# Minibinder variants against a Bacillota TetR-family regulator

The starting design is an 81-residue minibinder whose three helices lie against a largely helical surface of a TetR-family transcriptional regulator from Bacillota.

Target sequence: MCKINGNGTTLENIHRAAKAEFLEKGYKDASLRNIVKSVGMTTGAFYGYYKSKEELFEAIVGEHYEYIRNRFIKAQQEFAELPAAQQPEVMSDISGICMYDMLHYAYEHLEECKLILCCSEGTKFAGLIDEMVEIEVEGTHAYQDVLRSLEGPLRISILRWSIF

Starting design: DDEEIEERIQKIMNKTNEIWDEAYKEVEESDDDDDDDLEKIYKVAKKKVREETGDESDDGYGPSFILQSLLRLELSKEDNQ

All structures and outcomes described here come from computational prediction and assessment of the interface, not from measurement.

Binder helix 1 runs from the target's Y100, L103 and Y107 to its I156 and R160. Helix 2 meets the target's V137, T140 and L159, while helix 3 hydrogen-bonds to target E136 and extends toward L117. Each variant is built on, and compared with, the incumbent, meaning the best design up to that point.

## 1. Y42H

Y42H, in binder helix 2, leaves predicted binding about the same. The tyrosine rests against the target's V137, whereas the smaller, more polar histidine finds no lasting partner. That hydrophobic contact appears dispensable here. The starting design remains the incumbent.

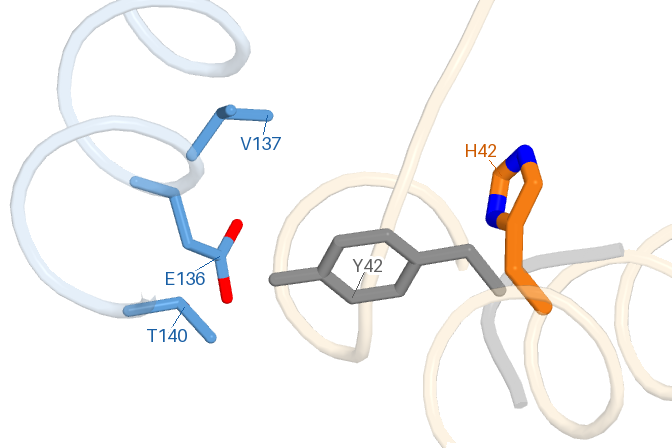
Y42H beside target E136, V137 and T140, with the old side chain in gray, the new one in orange and target residues in blue. The close-ups each come from a single predicted structure, whose polar contacts are dashed; only those that persist from model to model count as bonds in the text.

## 2. D33Q and D37V

Together, D33Q in a binder loop and D37V in helix 2 are computed to be neutral. Position 33 has no persistent target contact in either form. Position 37 gives up the target's I156 and only grazes L159, while binder E28 picks up I156, perhaps compensating. Neither replacement is kept.

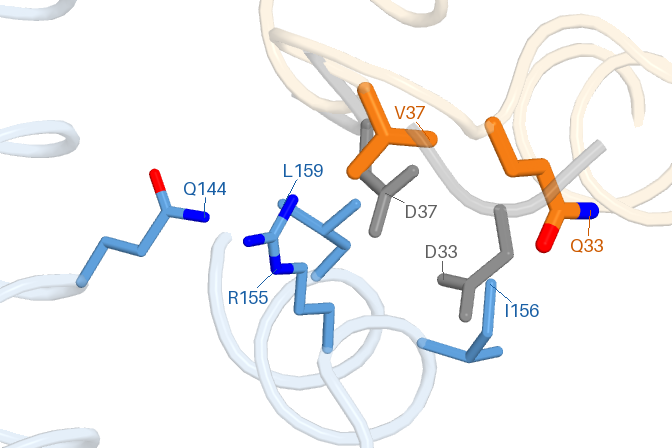
D37V and D33Q, shown with target Q144, R155, I156 and L159.

## 3. N17Y

Replacing N17 in helix 1 with tyrosine is predicted to stabilize the complex. The asparagine only brushes the target's I163, but the tyrosine lies against target M99, and binder E28 gains contact with I156. An aromatic ring suits methionine's flexible, nonpolar side chain, which may account for the gain. N17Y enters the incumbent.

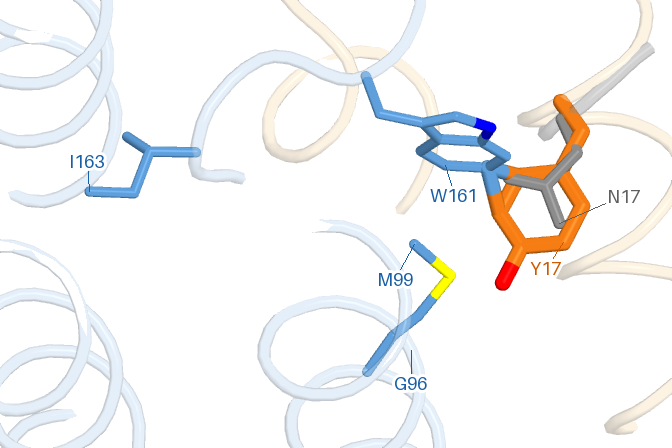
N17Y with target G96, M99, W161 and I163.

## 4. I5K, W20M and L67F

With I5K and W20M in helix 1 and L67F in helix 3, predicted binding is weaker. K5 keeps the target's Y107 and adds a salt bridge to E108, while F67 adds target M102 to the leucine's partners, M99 and L103. M20, however, loses the tryptophan's hydrogen bond to the backbone of target R160 and most of its contact with that residue. This is a plausible cause, though the replacements are not separated. All are dropped.

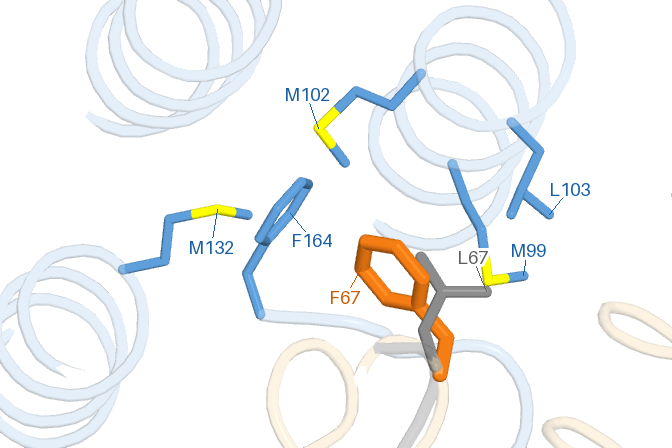
L67F among target M99, M102, L103, M132 and F164.

## 5. I9H

The helix 1 replacement I9H is computed to be strongly unfavorable. The isoleucine nestles among the target's Y100, L103, H104 and Y107; with histidine, the binder cannot be placed reliably, so its new contacts are unknown. A polar ring probably fits poorly in this largely hydrophobic site. I9 stays.

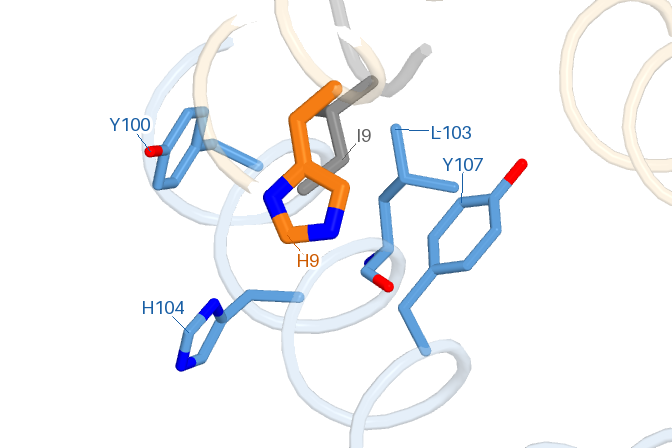
I9H with target Y100, L103, H104 and Y107.

## 6. R72K

Predicted binding hardly changes with R72K in binder helix 3. Arginine lies along the target's L117 and C118, and lysine retains only C118. Both offer a long aliphatic stem and a positive tip, which may make them interchangeable here. The incumbent keeps arginine.

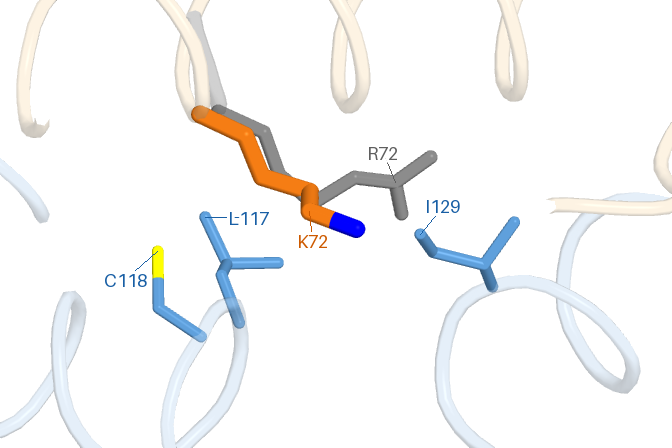
R72K near target L117, C118 and I129.

## 7. Y24D and E28I

The helix 1 pair Y24D and E28I is predicted to destabilize the complex. Y24 covers the target's I156 and R160 and hydrogen-bonds to the I156 backbone, whereas the short aspartate just skims I156. Position 28 moves from I156 to target R155. Losing the ring's broad surface is a likely cost, although E28I may contribute. The pair is discarded.

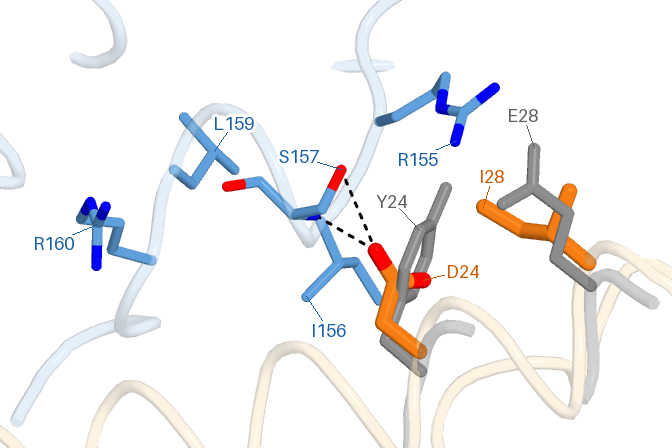
Y24D and E28I with target R155, I156, S157, L159 and R160.

## 8. D35E and G62S

D35E and G62S, both in binder loops, give stronger predicted binding. Position 35 loses a marginal contact with the target's R148. At position 62, glycine hardly reaches target E136, but serine sits against it and forms a hydrogen bond. A hydroxyl is a good partner for a carboxylate, making G62S the likelier contributor, though it is not tested alone. Elsewhere, binder W20 gains target S162 and L71 gains Y107, while Y17 loses M99. Both replacements are carried forward.

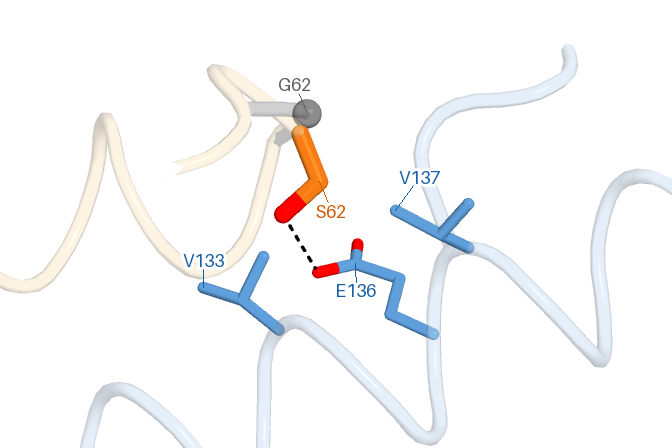
G62S beside target V133, E136 and V137.

## 9. R8F

R8F, early in helix 1, is computed to be unfavorable. Arginine contacts the target's Y107, and phenylalanine reaches L103 and L110 as well. Meanwhile binder I9 loses Y107, and Y24 and V27 lose target S157 and I156, respectively. The ring may gain its own contacts by unsettling the rest of the helix. R8 is retained.

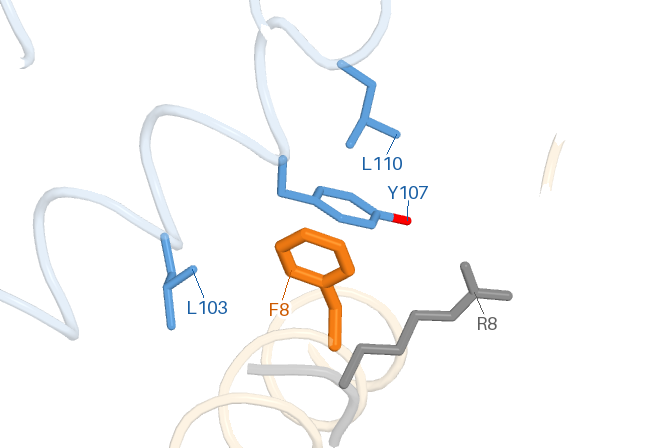
R8F against target L103, Y107 and L110.

## 10. D21N

Changing D21 in helix 1 to asparagine has little effect on the predicted stability of the complex. A salt bridge with the target's R160 becomes a hydrogen bond to the same residue, suggesting that a neutral polar partner is enough. The incumbent is unchanged.

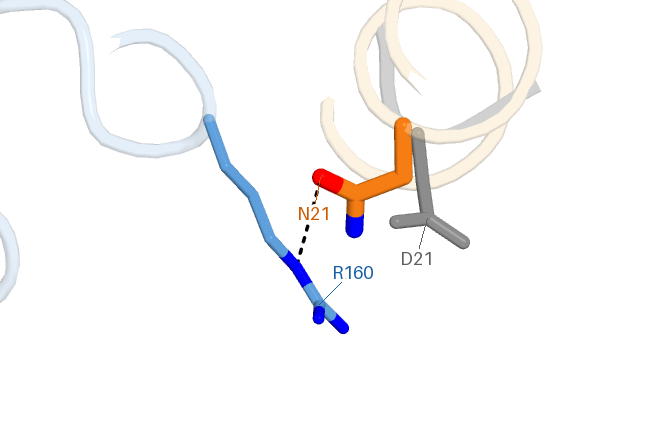
D21N with target R160.

## 11. W20M and S76K

Predicted binding weakens when W20M in helix 1 is combined with S76K in helix 3. The tryptophan hydrogen-bonds to the backbone of the target's L159 and R160 and lies against S162 and I163. Methionine, lacking both the ring and its NH donor, holds none of these contacts. Position 76 has no stable partner either way. Together with variant 4, this points to W20M as the cost, although it never appears alone. Neither replacement is adopted.

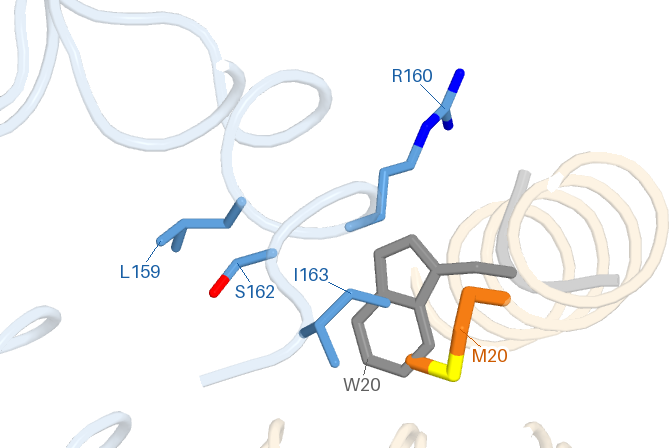
W20M near target L159, R160, S162 and I163.

## 12. D59S, G60K and P63L

The loop replacements D59S and G60K, with P63L at the start of helix 3, are computed to be favorable. S59 removes a negative charge near the target's D130 and lightly touches V133. K60 reaches target V137, where glycine has no contact.

Proline at 63 lies against target E136 and I163. Leucine instead meets S162 and F164 and makes a backbone hydrogen bond to E136, plausibly through the amide NH that proline lacks. Reduced repulsion, added packing and this bond could each help. All three replacements join the incumbent.

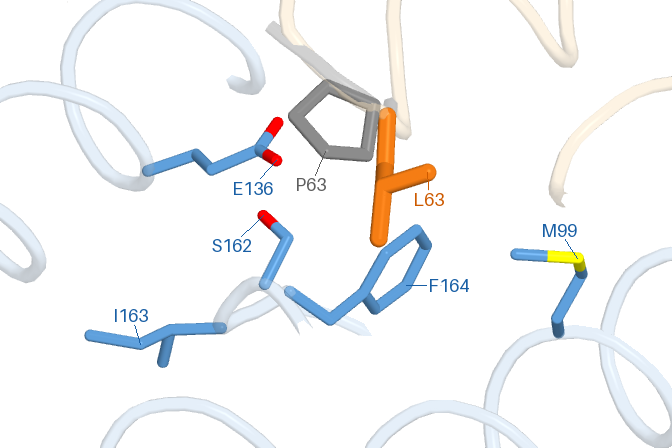
P63L with target M99, E136, S162, I163 and F164.

## 13. Y24F, K60D and L63P

Combining Y24F in helix 1, K60D in the loop and L63P in helix 3 is predicted to destabilize the complex. F24 keeps the target's I156, S157 and R160 but loses L159, and D60 still touches V137. Proline trades target S162 and F164 for I163 and gives up the backbone hydrogen bond to E136. This fits a role for the backbone NH at 63, without isolating it. The incumbent stands.

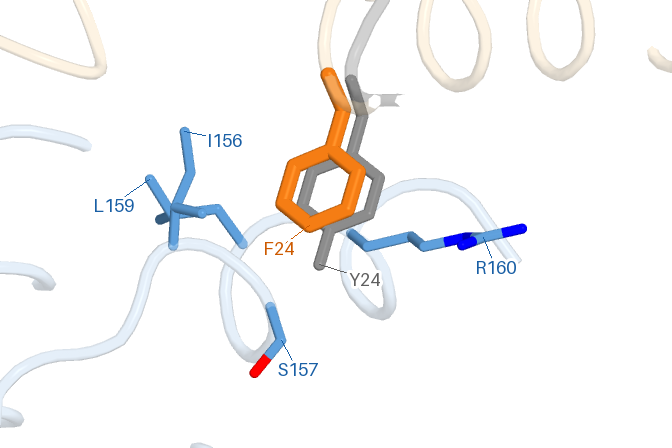
Y24F with target I156, S157, L159 and R160.

## 14. L38K

L38K in helix 2 makes predicted binding much weaker. Lysine preserves the leucine's contacts with the target's T140 and L159 and even adds hydrogen bonds to T140 and S162. However, binder Y42 and K60 both lose target V137. Placing a charge in a partly nonpolar site may cost more than the new bonds repay. L38 is kept.

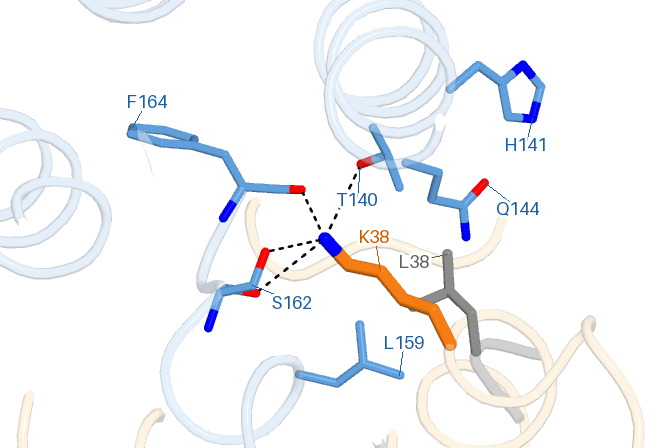
L38K among target T140, H141, Q144, L159, S162 and F164.

## 15. L38F and L71N

L38F in helix 2 with L71N in helix 3 is computed to be highly unfavorable. F38 retains the target's T140 but loses L159, and N71 leaves target L103 and L117 for C118. The binder shifts, and its W20 loses the hydrogen bond to the L159 backbone. Extra bulk at 38, polarity at 71 or both could be responsible. Both leucines remain.

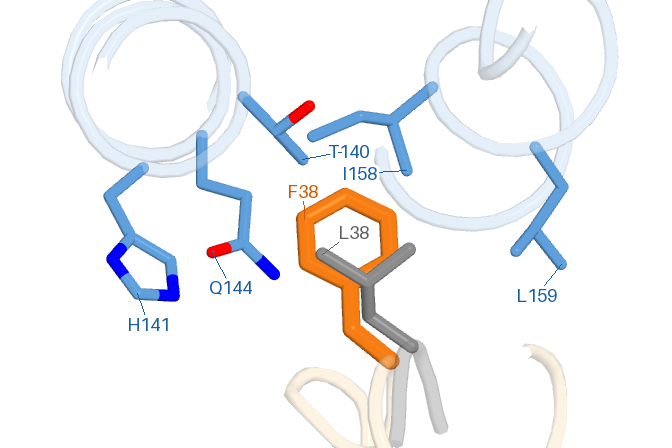
L38F near target T140, H141, Q144, I158 and L159.

## 16. L71V

On its own, L71V in helix 3 is predicted to destabilize the complex substantially. Leucine spans the target's L103 and L117, while valine reaches only L117. Binder S64 and F65 also lose target F72 and V133, respectively. Hydrophobicity alone seems insufficient: the site probably needs leucine's reach, and valine is also less suited to a helix. The replacement is not kept.

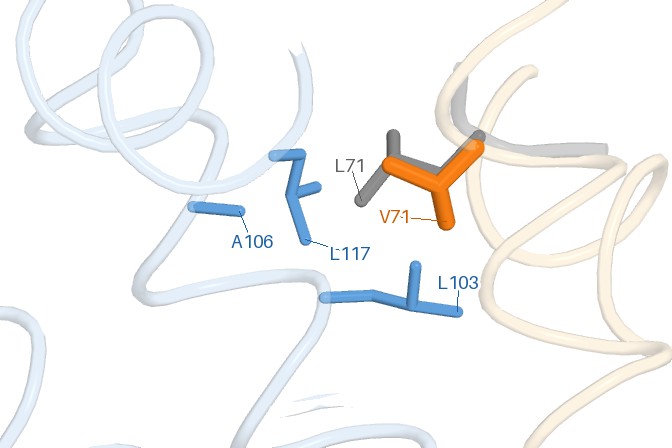
L71V with target L103, A106 and L117.

## 17. E39S and Y42T

Predicted binding is far weaker with E39S and Y42T, both in helix 2. Position 39 has no lasting target contact before or after. T42 loses the target's V137, as does binder K60, and L63 loses F164. Since Y42H gives up V137 without penalty in variant 1, that loss does not readily explain this result. Serine and threonine may weaken the helix itself. The pair is set aside.

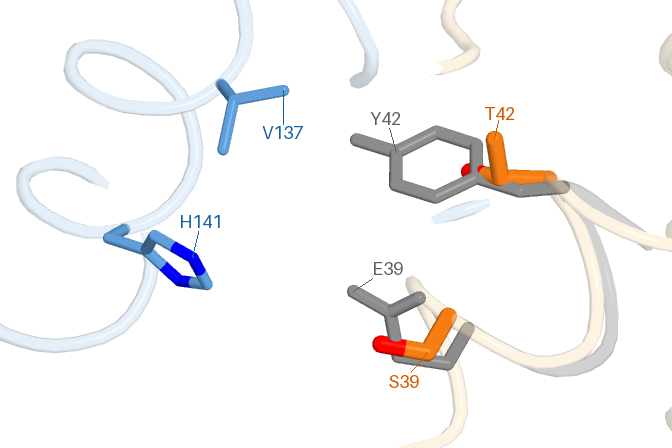
Y42T and E39S, shown with target V137 and H141.

## 18. L63K, Q68G and L75M

The helix 3 replacements L63K, Q68G and L75M leave predicted binding essentially level. K63 keeps the backbone hydrogen bond to the target's E136 and the contact with F164, adding hydrogen bonds to the R160 and F164 backbone. G68 loses most of the glutamine's contact with target I129. M75 extends beyond target K114 to A106, L110, C113 and L117. Gains and losses may cancel, and none of the replacements is carried forward.

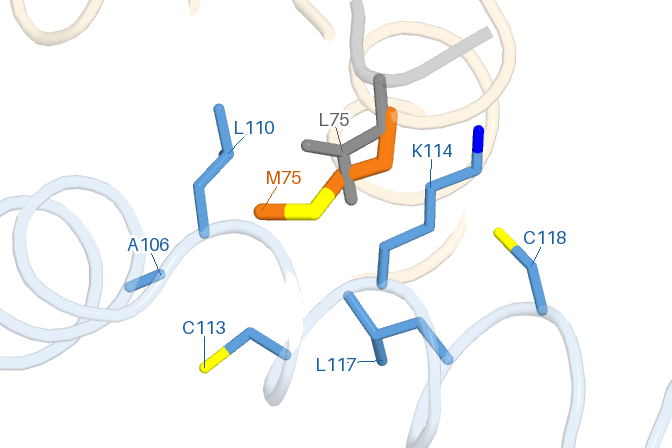
L75M among target A106, L110, C113, K114, L117 and C118.

## The final design

The best design is variant 12, carrying N17Y, D35E, D59S, G60K, G62S and P63L. Its predicted binding is much stronger than that of the starting design, and its interface is modelled with confidence.

Final sequence: DDEEIEERIQKIMNKTYEIWDEAYKEVEESDDDDEDDLEKIYKVAKKKVREETGDESDSKYSLSFILQSLLRLELSKEDNQ

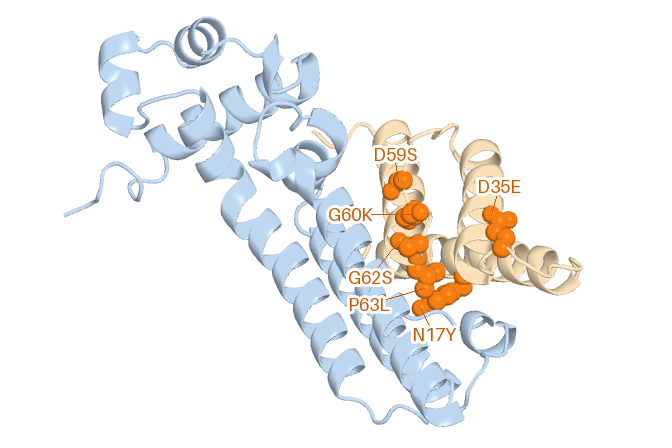
The final complex, with the target in pale blue, the binder in pale orange and side chains that differ from the start as orange spheres.

## What this target wants from a binder

The predictions favor well-fitted aliphatic side chains at three binder positions: isoleucine at 9 among the target's Y100, L103, H104 and Y107, leucine at 38 against T140 and L159, and leucine at 71 between L103 and L117. Histidine at 9, lysine at 38 and valine at 71 each carry a large predicted penalty.

Along helix 1, they favor tyrosine at 17 near target M99. Evidence from combined replacements also supports tryptophan at 20, bonding to the backbone around target L159, and tyrosine at 24, covering I156 and R160. Binder position 21 accepts aspartate or asparagine opposite R160.

Around target E136, the favored arrangement offers hydrogen-bond donors: serines at binder positions 62 and 64, and a free backbone NH at 63. It also has no negative charge at 59, near target D130. These preferences are inferred from contacts and grouped replacements, so their individual weights are uncertain.

The predictions argue against proline at 63, against combining serine at 39 with threonine at 42, and against adding contacts without regard to fit. R8F and L38K both gain interactions of their own, yet weaken predicted binding.